# Nanobody design against a TGS domain-containing protein

The target is a TGS domain-containing protein from Anaerolineae.

Target sequence: MRFLEVHLTLHGILRDYLPRPAKGKTTLTLPEGATIEDVCEQLKIKQTVSAAVGGVQVENNHVLQDGDEVQMFRMIGGG

Starting nanobody, numbered sequentially along the chain: DVQLQASGGGSVQAGGSLRLSCVASQNISKFNPLGWYRQVPGSQRERVALIRDTETDYAGSVEGRFTISRDNAKNSIYLQMNNLKPEDSAVYYCRAFSYLSYWGQGTQVTVSS

Predicted starting complex, target first:
């Protein structure tokens, strides 16, 4: 398959990028080779985010795999 | 909300053909992509075919045998299944994506050897 699906959960203020009925959760389709940055671009999220895949924090250039469980948080200062 | 009604399943001998249809309660032009999935008892649903704009994508096991299409005027999505094999036996589900995704009711396909 040339497209992959990711299961995205947006937390906190980031939930505002989705319609209210989504409750911060959506399934996205992306081209093979897509990254966390590509998810942000598709949802028009311009602020810096912190992301986790399968519960493990990843950098925004992390390449996604089909079926990945992705969580995003607003970037809050150092930690 | 969106309702999707899948139909066209049935029993067929190996080598035969079936055409699945899925009718949406809303204008399907607002969804991208649209897809067909299938599930064998005891397994997770697997993606069979997607159509995004004009670009199609297929699982390797069905490529060259199955064709997904859409008809916006009829609010319908189709799956033409040719040269069916026993391993294609499954419940088939249509799916439509926007910011939410919606599933149709399943339609059973049974392919006898």
């Amino acid at each position: 398959m040339r497209f992959l699906e990711v299961h995205l959960t947006l937390h906190g203020i980031l939930r505002d990028y989705l319609p209210r009925p989504a409750k911060g959760k959506t399934t996205l389709t992306l081209p093979e080779g897509a990254t966390i940055e590509d998810v942000c671009e598709q949802l028009k999220i311009k602020q810096t985010v912190s992301a986790a895949v399968g519960g493990v924090q990843v950098e925004n250039n992390h390449v996604l795999q089909d079926g990945d469980e992705v969580q995003m948080f607003r970037m809050i200062g150092g930690g | 909300d969106v309702q999707l009604q899948a139909s066209g399943g049935g029993s067929v001998q190996a080598g035969g053909s079936l055409r699945l249809s899925c009718v949406a309660s809303q204008n399907i032009s607002k969804f991208n992509p649209l897809g067909w999935y299938r599930q064998v008892p005891g397994s997770q649903r697997e993606r069979v075919a997607l159509i995004r704009d004009t670009e199609t994508d297929y699982a390797g096991s069905v490529e060259g045998r199955f064709t997904i299409s859409r008809d916006n005027a009829k609010n319908s999505i189709y799956l033409q299944m040719n040269n069916l094999k026993p391993e294609d036996s499954a419940v088939y589900y249509c799916r439509a994506f926007s910011y939410l995704s919606y599933w149709g009711q399943g339609t059973q396909v049974t392919v006898s050897s």

All structures and binding effects described here are computed rather than measured.

## R52W + Y99F

R52W + Y99F is expected to reduce affinity. In the parent sequence, Arg52 of CDR2 lies against target Phe3 and hydrogen-bonds to target Thr29, while Tyr99 of CDR3 rests on target Pro19 and bonds to Thr26 through its backbone. The changes remove arginine's charge and tyrosine's hydroxyl. No reliable binding arrangement emerges, so it is unclear which matters, and neither change is kept.

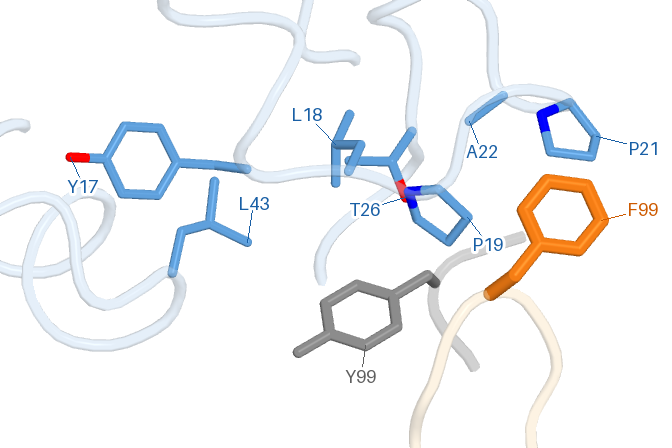
Y99F near target Leu18, Pro19, Thr26 and Leu43, with the old side chain in gray, the new one in orange and target residues in blue. Only one of the repeated predictions is pictured each time, with dashes for its possible hydrogen bonds; the text goes by what most predictions agree on, which may be fewer bonds.

## Y99F + L100I

With Y99F + L100I, predicted affinity is essentially unchanged. Phe99 preserves the contacts with target Pro19 and Thr26 and also reaches Leu43. Ile100 meets target Ala22, as leucine did, while binder Phe97 loses touch with target Thr27. The tyrosine hydroxyl looks dispensable here, which casts suspicion on R52W, or the pairing, in the previous design. The parent sequence stays.

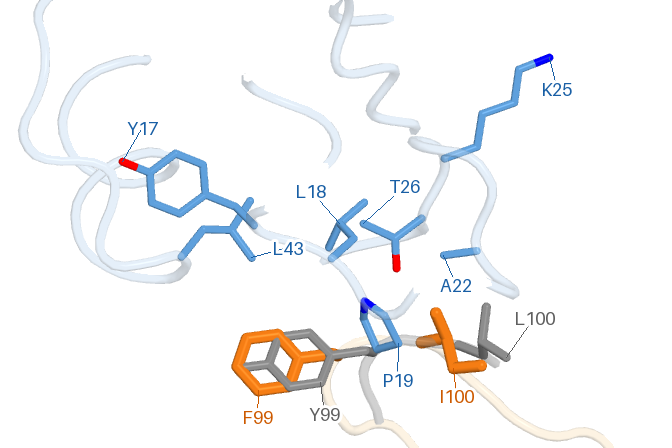
Y99F + L100I beside target Pro19, Ala22, Thr26 and Leu43.

## L50F + S101P

L50F + S101P comes out behind in the prediction. Leu50 in CDR2 only grazes target Phe3 and Thr29, and Ser101 in CDR3 has no lasting contact. A phenyl ring adds bulk and proline restricts the backbone, but the modelled complex is too uncertain to show the effect of either. Both are dropped.

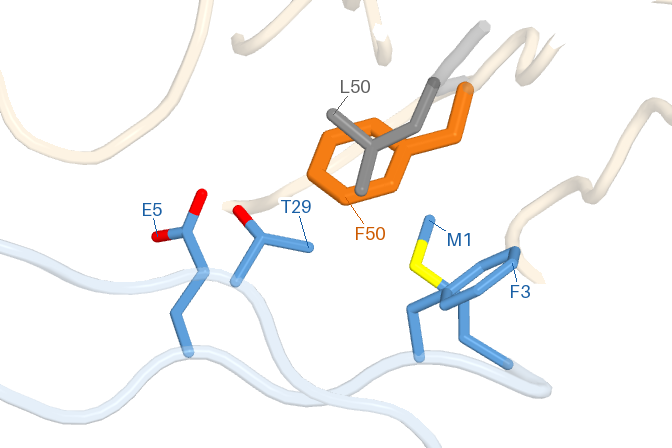
L50F with target Met1, Phe3, Glu5 and Thr29.

## L50F + L100I

For L50F + L100I, the predicted effect is negative. The binder no longer settles into a clear position on the target. Since Ile100 was tolerated earlier and both designs with Phe50 fall behind, the ring is the likelier cause. The space beside target Phe3 and Thr29 may not suit so rigid a side chain. The parent sequence is retained.

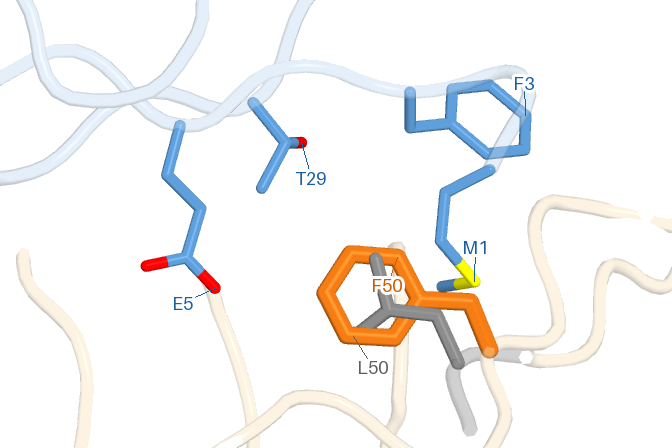
L50F facing target Phe3 and Thr29, with Met1 and Glu5 nearby.

## R95V + F97I

Predicted affinity falls with R95V + F97I. In the parent's CDR3, Arg95 forms a salt bridge with target Glu5, and Phe97 covers Thr27 and Thr29 on a target strand. Valine cannot supply the charge, and isoleucine replaces a flat ring with a branched chain. Either could explain why no dependable complex is found, and the pair is discarded.

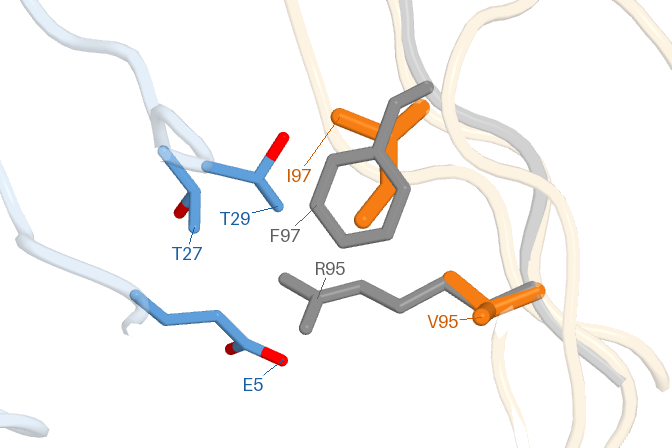
R95V + F97I, overlaid on the parent's pose, with target Glu5, Thr27 and Thr29.

## F97Y + Y99H

F97Y + Y99H also comes out behind in the prediction and is set aside. Tyr97 adds a hydroxyl to the ring that lay over the target's threonines, and His99 puts a smaller, more polar ring at the position that met target Pro19. Weaker nonpolar contact is plausible, but with the binder's placement uncertain, the contacts offer no explanation.

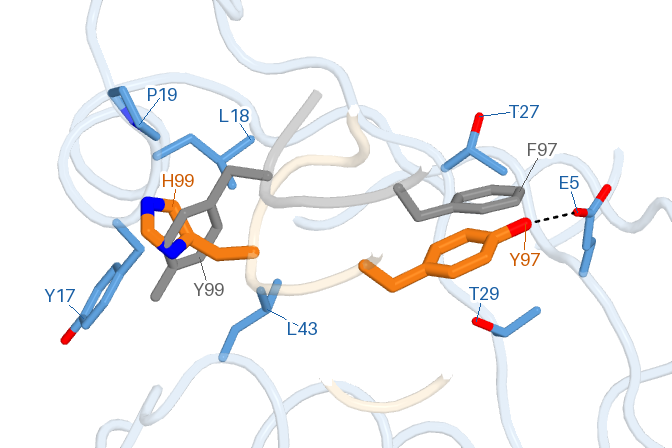
F97Y + Y99H with target Pro19, Thr27, Thr29 and Leu43.

## E55I + F97E

E55I + F97E is expected to enhance affinity. In CDR2, Ile55 keeps glutamate's contact with target Phe3 and adds Arg2. Glu97 lies along target Leu28 and Thr29, hydrogen-bonding to both the backbone and side chain of Thr29, which phenylalanine's ring could not do.

Nearby, binder Arg95 gains a bond to Thr29, while Arg52 trades its bond to that side chain for one to target Gln42. Binder Leu100 reaches target Pro19, and framework Arg47 loses its bond to the Phe3 backbone. Each change seems a good chemical match, nonpolar by the ring and polar by the strand, though their contributions cannot be separated. This becomes the parent sequence.

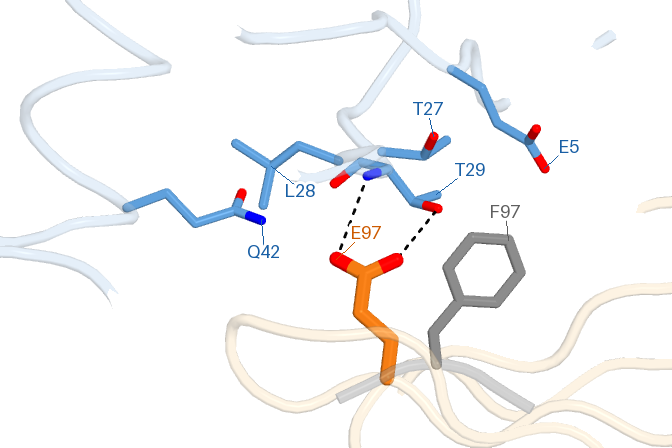
F97E beside target Thr27, Leu28, Thr29 and Gln42.

## R52W + S101P

Predicted affinity rises with R52W + S101P. Trp52 gives up arginine's hydrogen bonds to target Thr29 and Gln42, but spreads across Phe3, Leu30 and Pro31, a nonpolar patch suited to a broad ring. Pro101 makes no persistent contact, whereas serine brushed target Thr27. The backbones of binder Asn32 and Ser98 now bond to Gln42, while framework Tyr37 loses its bond to target Glu5 and Arg47 its salt bridge to Asp66.

Trp52 appeared in a losing design earlier, so its value probably depends on context. Glu97 may now satisfy Thr29 in arginine's place, or Pro101 may help shape CDR3. Both changes are carried forward.

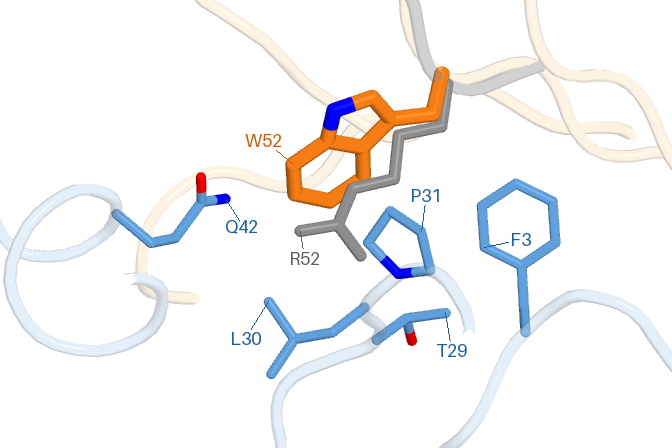
R52W with target Phe3, Leu30, Pro31 and Gln42, the old binder overlaid on the new pose.

## P33V + Y99V

The predicted effect of P33V + Y99V is negative. Val33 in CDR1 touches target Thr29, as proline did. Val99 keeps the contact with target Leu18 and the backbone bond to Thr26, but exchanges Pro19 for Leu43. Binder Trp52 slips off target Leu30, and Asn32 still touches Gln42 but loses its hydrogen bond. A smaller side chain at 99 or a looser CDR1 could be responsible, and neither change is adopted.

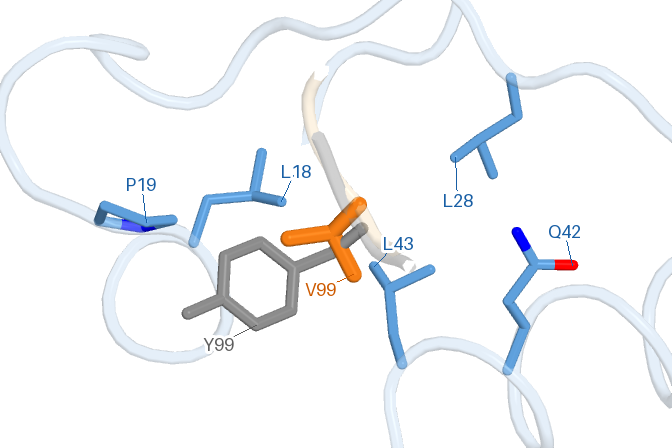
Y99V among target Leu18, Pro19, Leu28 and Leu43.

## I55T + R95F

I55T + R95F is expected to reduce affinity sharply, and it yields no credible complex. Threonine puts a hydroxyl where Ile55 met the ring of target Phe3. Arg95 makes only marginal contact with target Thr29 in this parent, but it may support neighbouring polar groups such as binder Glu97, which phenylalanine cannot do. The parent sequence stands.

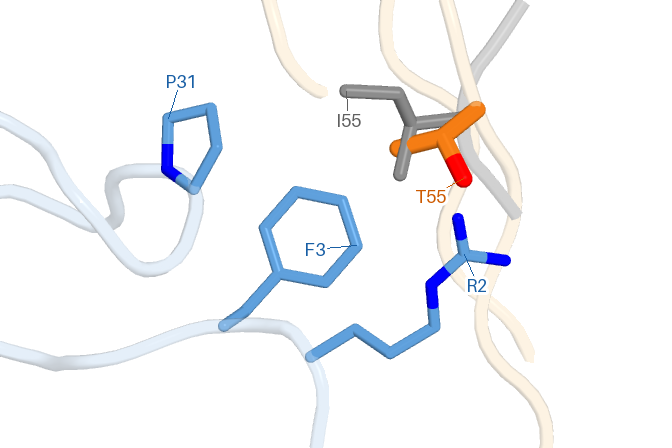
I55T, overlaid on the parent's pose, near target Arg2, Phe3 and Pro31.

## L50G + I55T

L50G + I55T comes out far behind in the prediction and is not kept. Binder Leu50 and Ile55 both lean on target Phe3 in the parent sequence. Glycine removes one side chain and threonine makes the other smaller and more polar. The resulting pose is unreliable, but a loss of nonpolar cover around Phe3 is a reasonable inference.

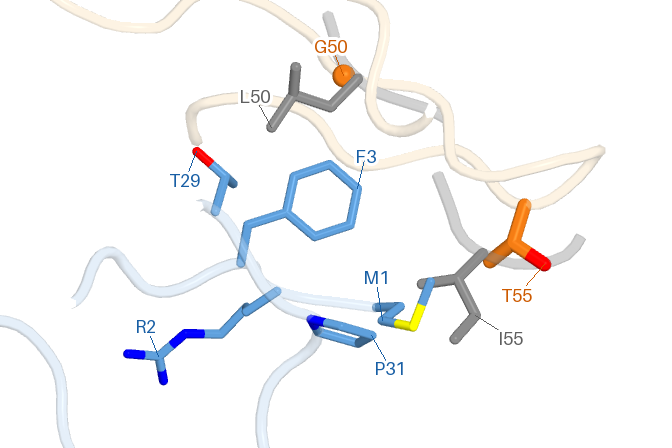
L50G + I55T around target Phe3, with Met1, Arg2, Thr29 and Pro31.

## P33F + T56L

With P33F + T56L, predicted affinity falls steeply. Binder Pro33 sits against target Thr29, where a phenyl ring may be too large. Thr56 in CDR2 bonds to target Arg2 through its backbone, which leucine could in principle also do. No well-defined complex is available to test either idea, and both changes are dropped.

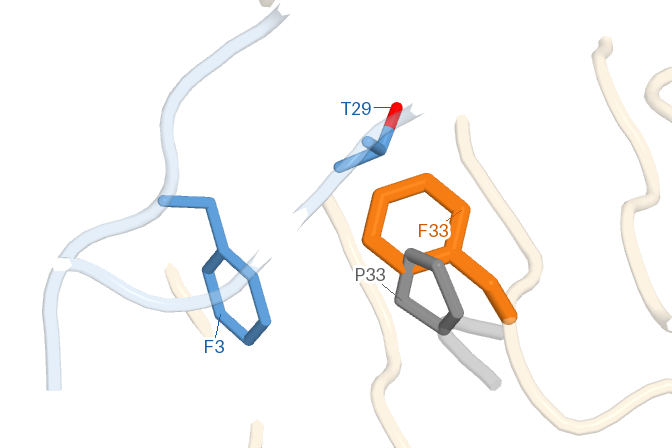
P33F next to target Phe3 and Thr29.

## L50M + Y99Q

L50M + Y99Q is expected to reduce affinity. Met50 keeps leucine's contact with target Phe3 and extends to Thr29. Gln99 retains target Leu18 and the backbone bond to Thr26 but loses Pro19. A polar amide probably suits this nonpolar loop less well than an aromatic ring, although Met50 may share the blame. The parent sequence is unchanged.

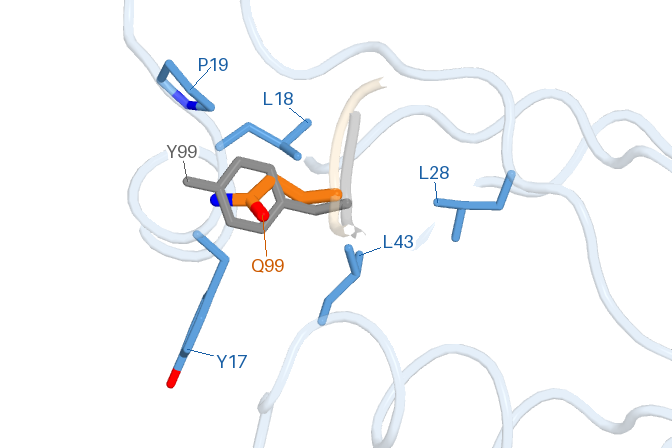
Y99Q near target Leu18, Pro19, Leu28 and Leu43.

## D57E + E97R

The predicted effect of D57E + E97R is strongly negative, with no trustworthy placement of the binder. Glu57 lengthens a CDR2 side chain that lay against target Met1, Arg2 and Phe3. Arg97 replaces the carboxylate bonded to target Thr29 with a positive hydrogen-bond donor, close to binder Arg95. That reversal seems the more disruptive change, but it is not tested alone. Neither is kept.

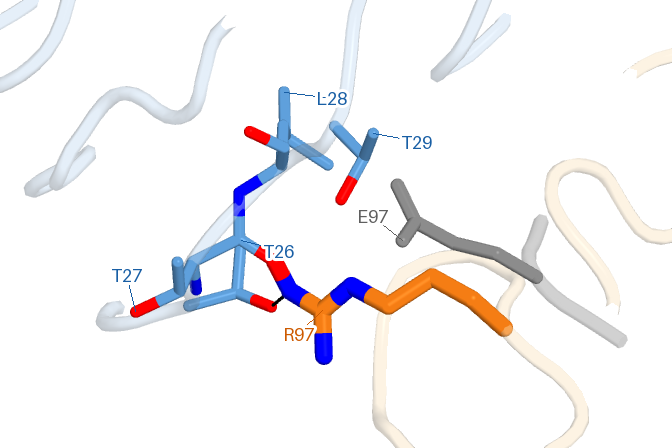
E97R along target Thr26, Thr27, Leu28 and Thr29.

## R95L + Y99H

Predicted affinity drops sharply with R95L + Y99H, and the pair is discarded. Leucine removes the charge of binder Arg95, and histidine offers target Leu18 and Pro19 less nonpolar surface than tyrosine. The complex is again unresolved. Valine, phenylalanine and leucine at 95 have all appeared in losing designs, hinting that arginine matters more than its faint contact suggests.

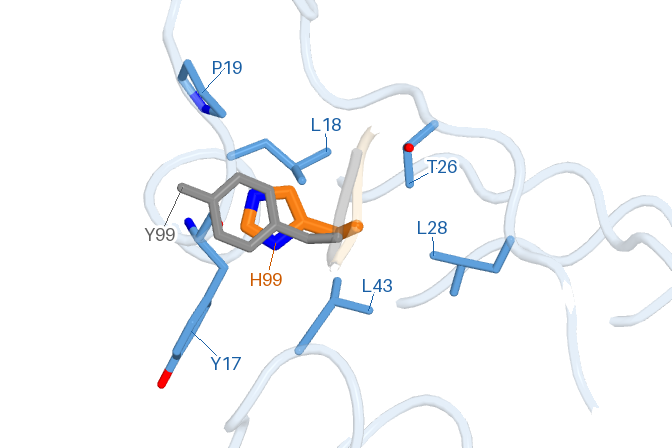
Y99H, overlaid on the parent's pose, with target Leu18, Pro19, Thr26 and Leu43.

## T56G + D57T

T56G + D57T comes out well behind in the prediction. Gly56 loses the backbone hydrogen bond to target Arg2, and Thr57 keeps target Met1 and Phe3 but no longer touches Arg2. Glycine still has the backbone atoms for that bond, so its flexibility may be letting CDR2 drift. The parent sequence remains in place.

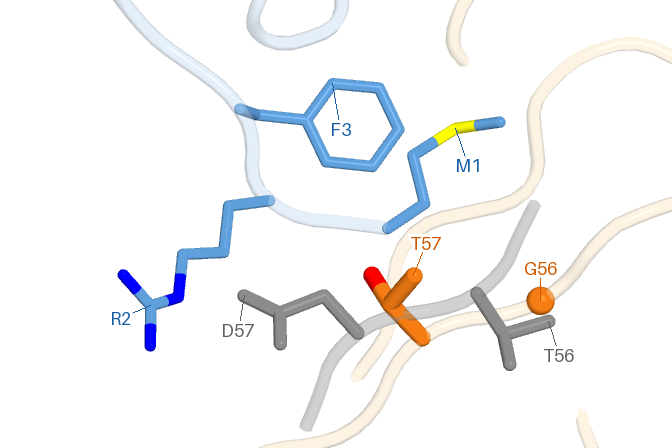
T56G + D57T beside target Met1, Arg2 and Phe3.

## R95E + L100G

R95E + L100G is expected to reduce affinity greatly. Glu95 puts a negative charge near binder Glu97 and target Glu5, where repulsion is likely. Gly100 removes the side chain that touched target Pro19. Either could account for the absence of a convincing complex, and neither is carried forward.

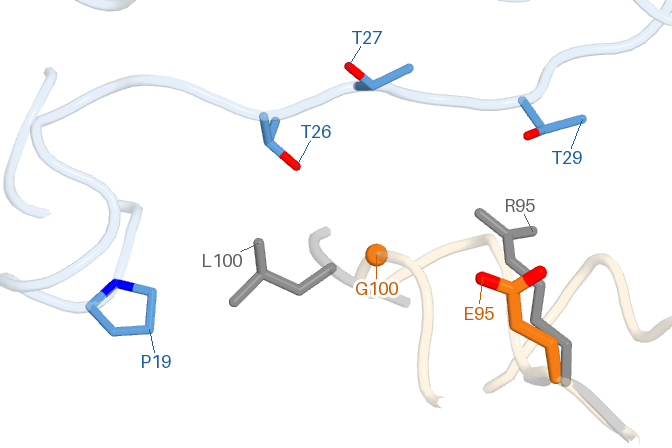
R95E + L100G, overlaid on the parent's pose, with target Pro19, Thr26, Thr27 and Thr29.

## D57P + L100I

With D57P + L100I, predicted affinity rises substantially. Pro57 touches only target Phe3, where aspartate also reached Met1 and Arg2, and Ile100 keeps leucine's contact with target Pro19. Framework Tyr37 and Arg47 regain their hydrogen bonds to target Glu5 and the Phe3 backbone, and Trp52 adds Thr29. Binder Asn32 and Ser98 lose their bonds to target Gln42, and Tyr99 leaves Pro19.

Proline may stiffen CDR2 while giving Phe3 a nonpolar neighbour. L100I was part of a neutral design earlier, which points toward Pro57, although that was a different background. Both changes enter the parent sequence.

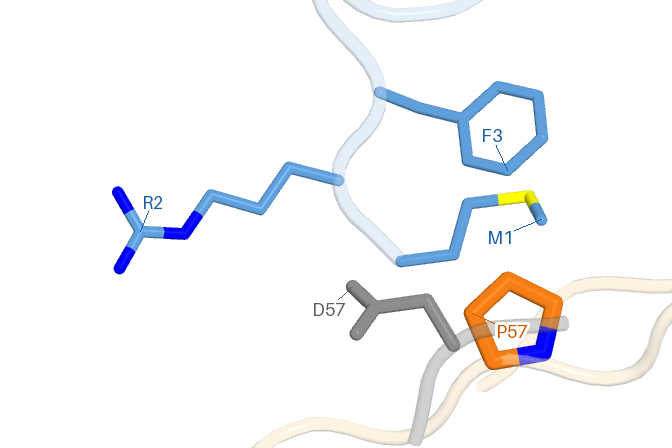
D57P with target Met1, Arg2 and Phe3.

## W52R + E97F

For W52R + E97F, which restores two starting residues, the predicted effect is strongly negative. Trp52 spanned target Phe3, Thr29, Leu30 and Pro31, and Glu97 hydrogen-bonded to target Thr29 and Gln42. Without them, no clear binding arrangement is found. The interface seems to have come to rely on one or both, and the parent sequence keeps them.

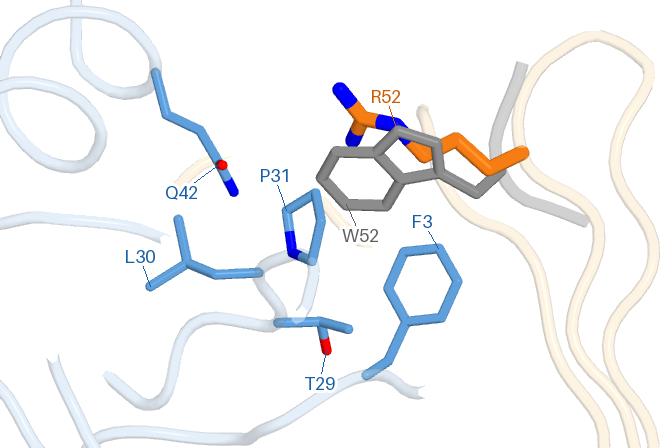
W52R, overlaid on the parent's pose, with target Phe3, Thr29, Leu30, Pro31 and Gln42.

## The resulting nanobody

The best design carries R52W + E55I + D57P + F97E + L100I + S101P. It comes out far ahead of the starting nanobody in the prediction, with a confidently modelled interface.

Final sequence: DVQLQASGGGSVQAGGSLRLSCVASQNISKFNPLGWYRQVPGSQRERVALIWDTITPYAGSVEGRFTISRDNAKNSIYLQMNNLKPEDSAVYYCRAESYIPYWGQGTQVTVSS

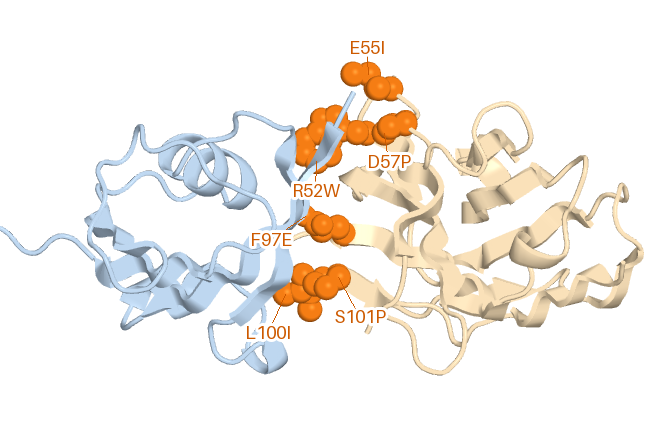
The final complex, with the target in pale blue, the binder in pale orange and side chains that differ from the start as orange spheres.

## What the predictions favor against this target

Around target Phe3, the predictions favor a nonpolar CDR2. Leu50, Trp52 and Pro57 all meet that ring, with tryptophan extending over Thr29, Leu30 and Pro31, while Ile55 ends up against Met1. Tryptophan is favored only in designs that also carry Ile55, Glu97 and Pro101.

The target strand from Thr26 to Thr29 calls for hydrogen-bond partners. Binder Glu97 engages Thr29 and nearby Gln42, Arg95 bonds to Thr29 and the Thr27 backbone, and the backbone of Tyr99 bonds to Thr26. A compact Pro33 sits against Thr29, and framework Tyr37 and Arg47 supply a hydrogen bond and a salt bridge to target Glu5. Target Leu43 and Pro19 suit an aromatic residue at binder position 99 and a branched nonpolar one at 100.

The predictions disfavor designs that replace Arg95, put a positive charge at 97, place phenylalanine at 33 or 50, use threonine at 55, or shrink 99 to valine, glutamine or histidine. Designs with glycine at 50, 56 or 100 also fall far behind. Every change was tested in a pair, so these preferences are firmer for the combinations than for any single residue.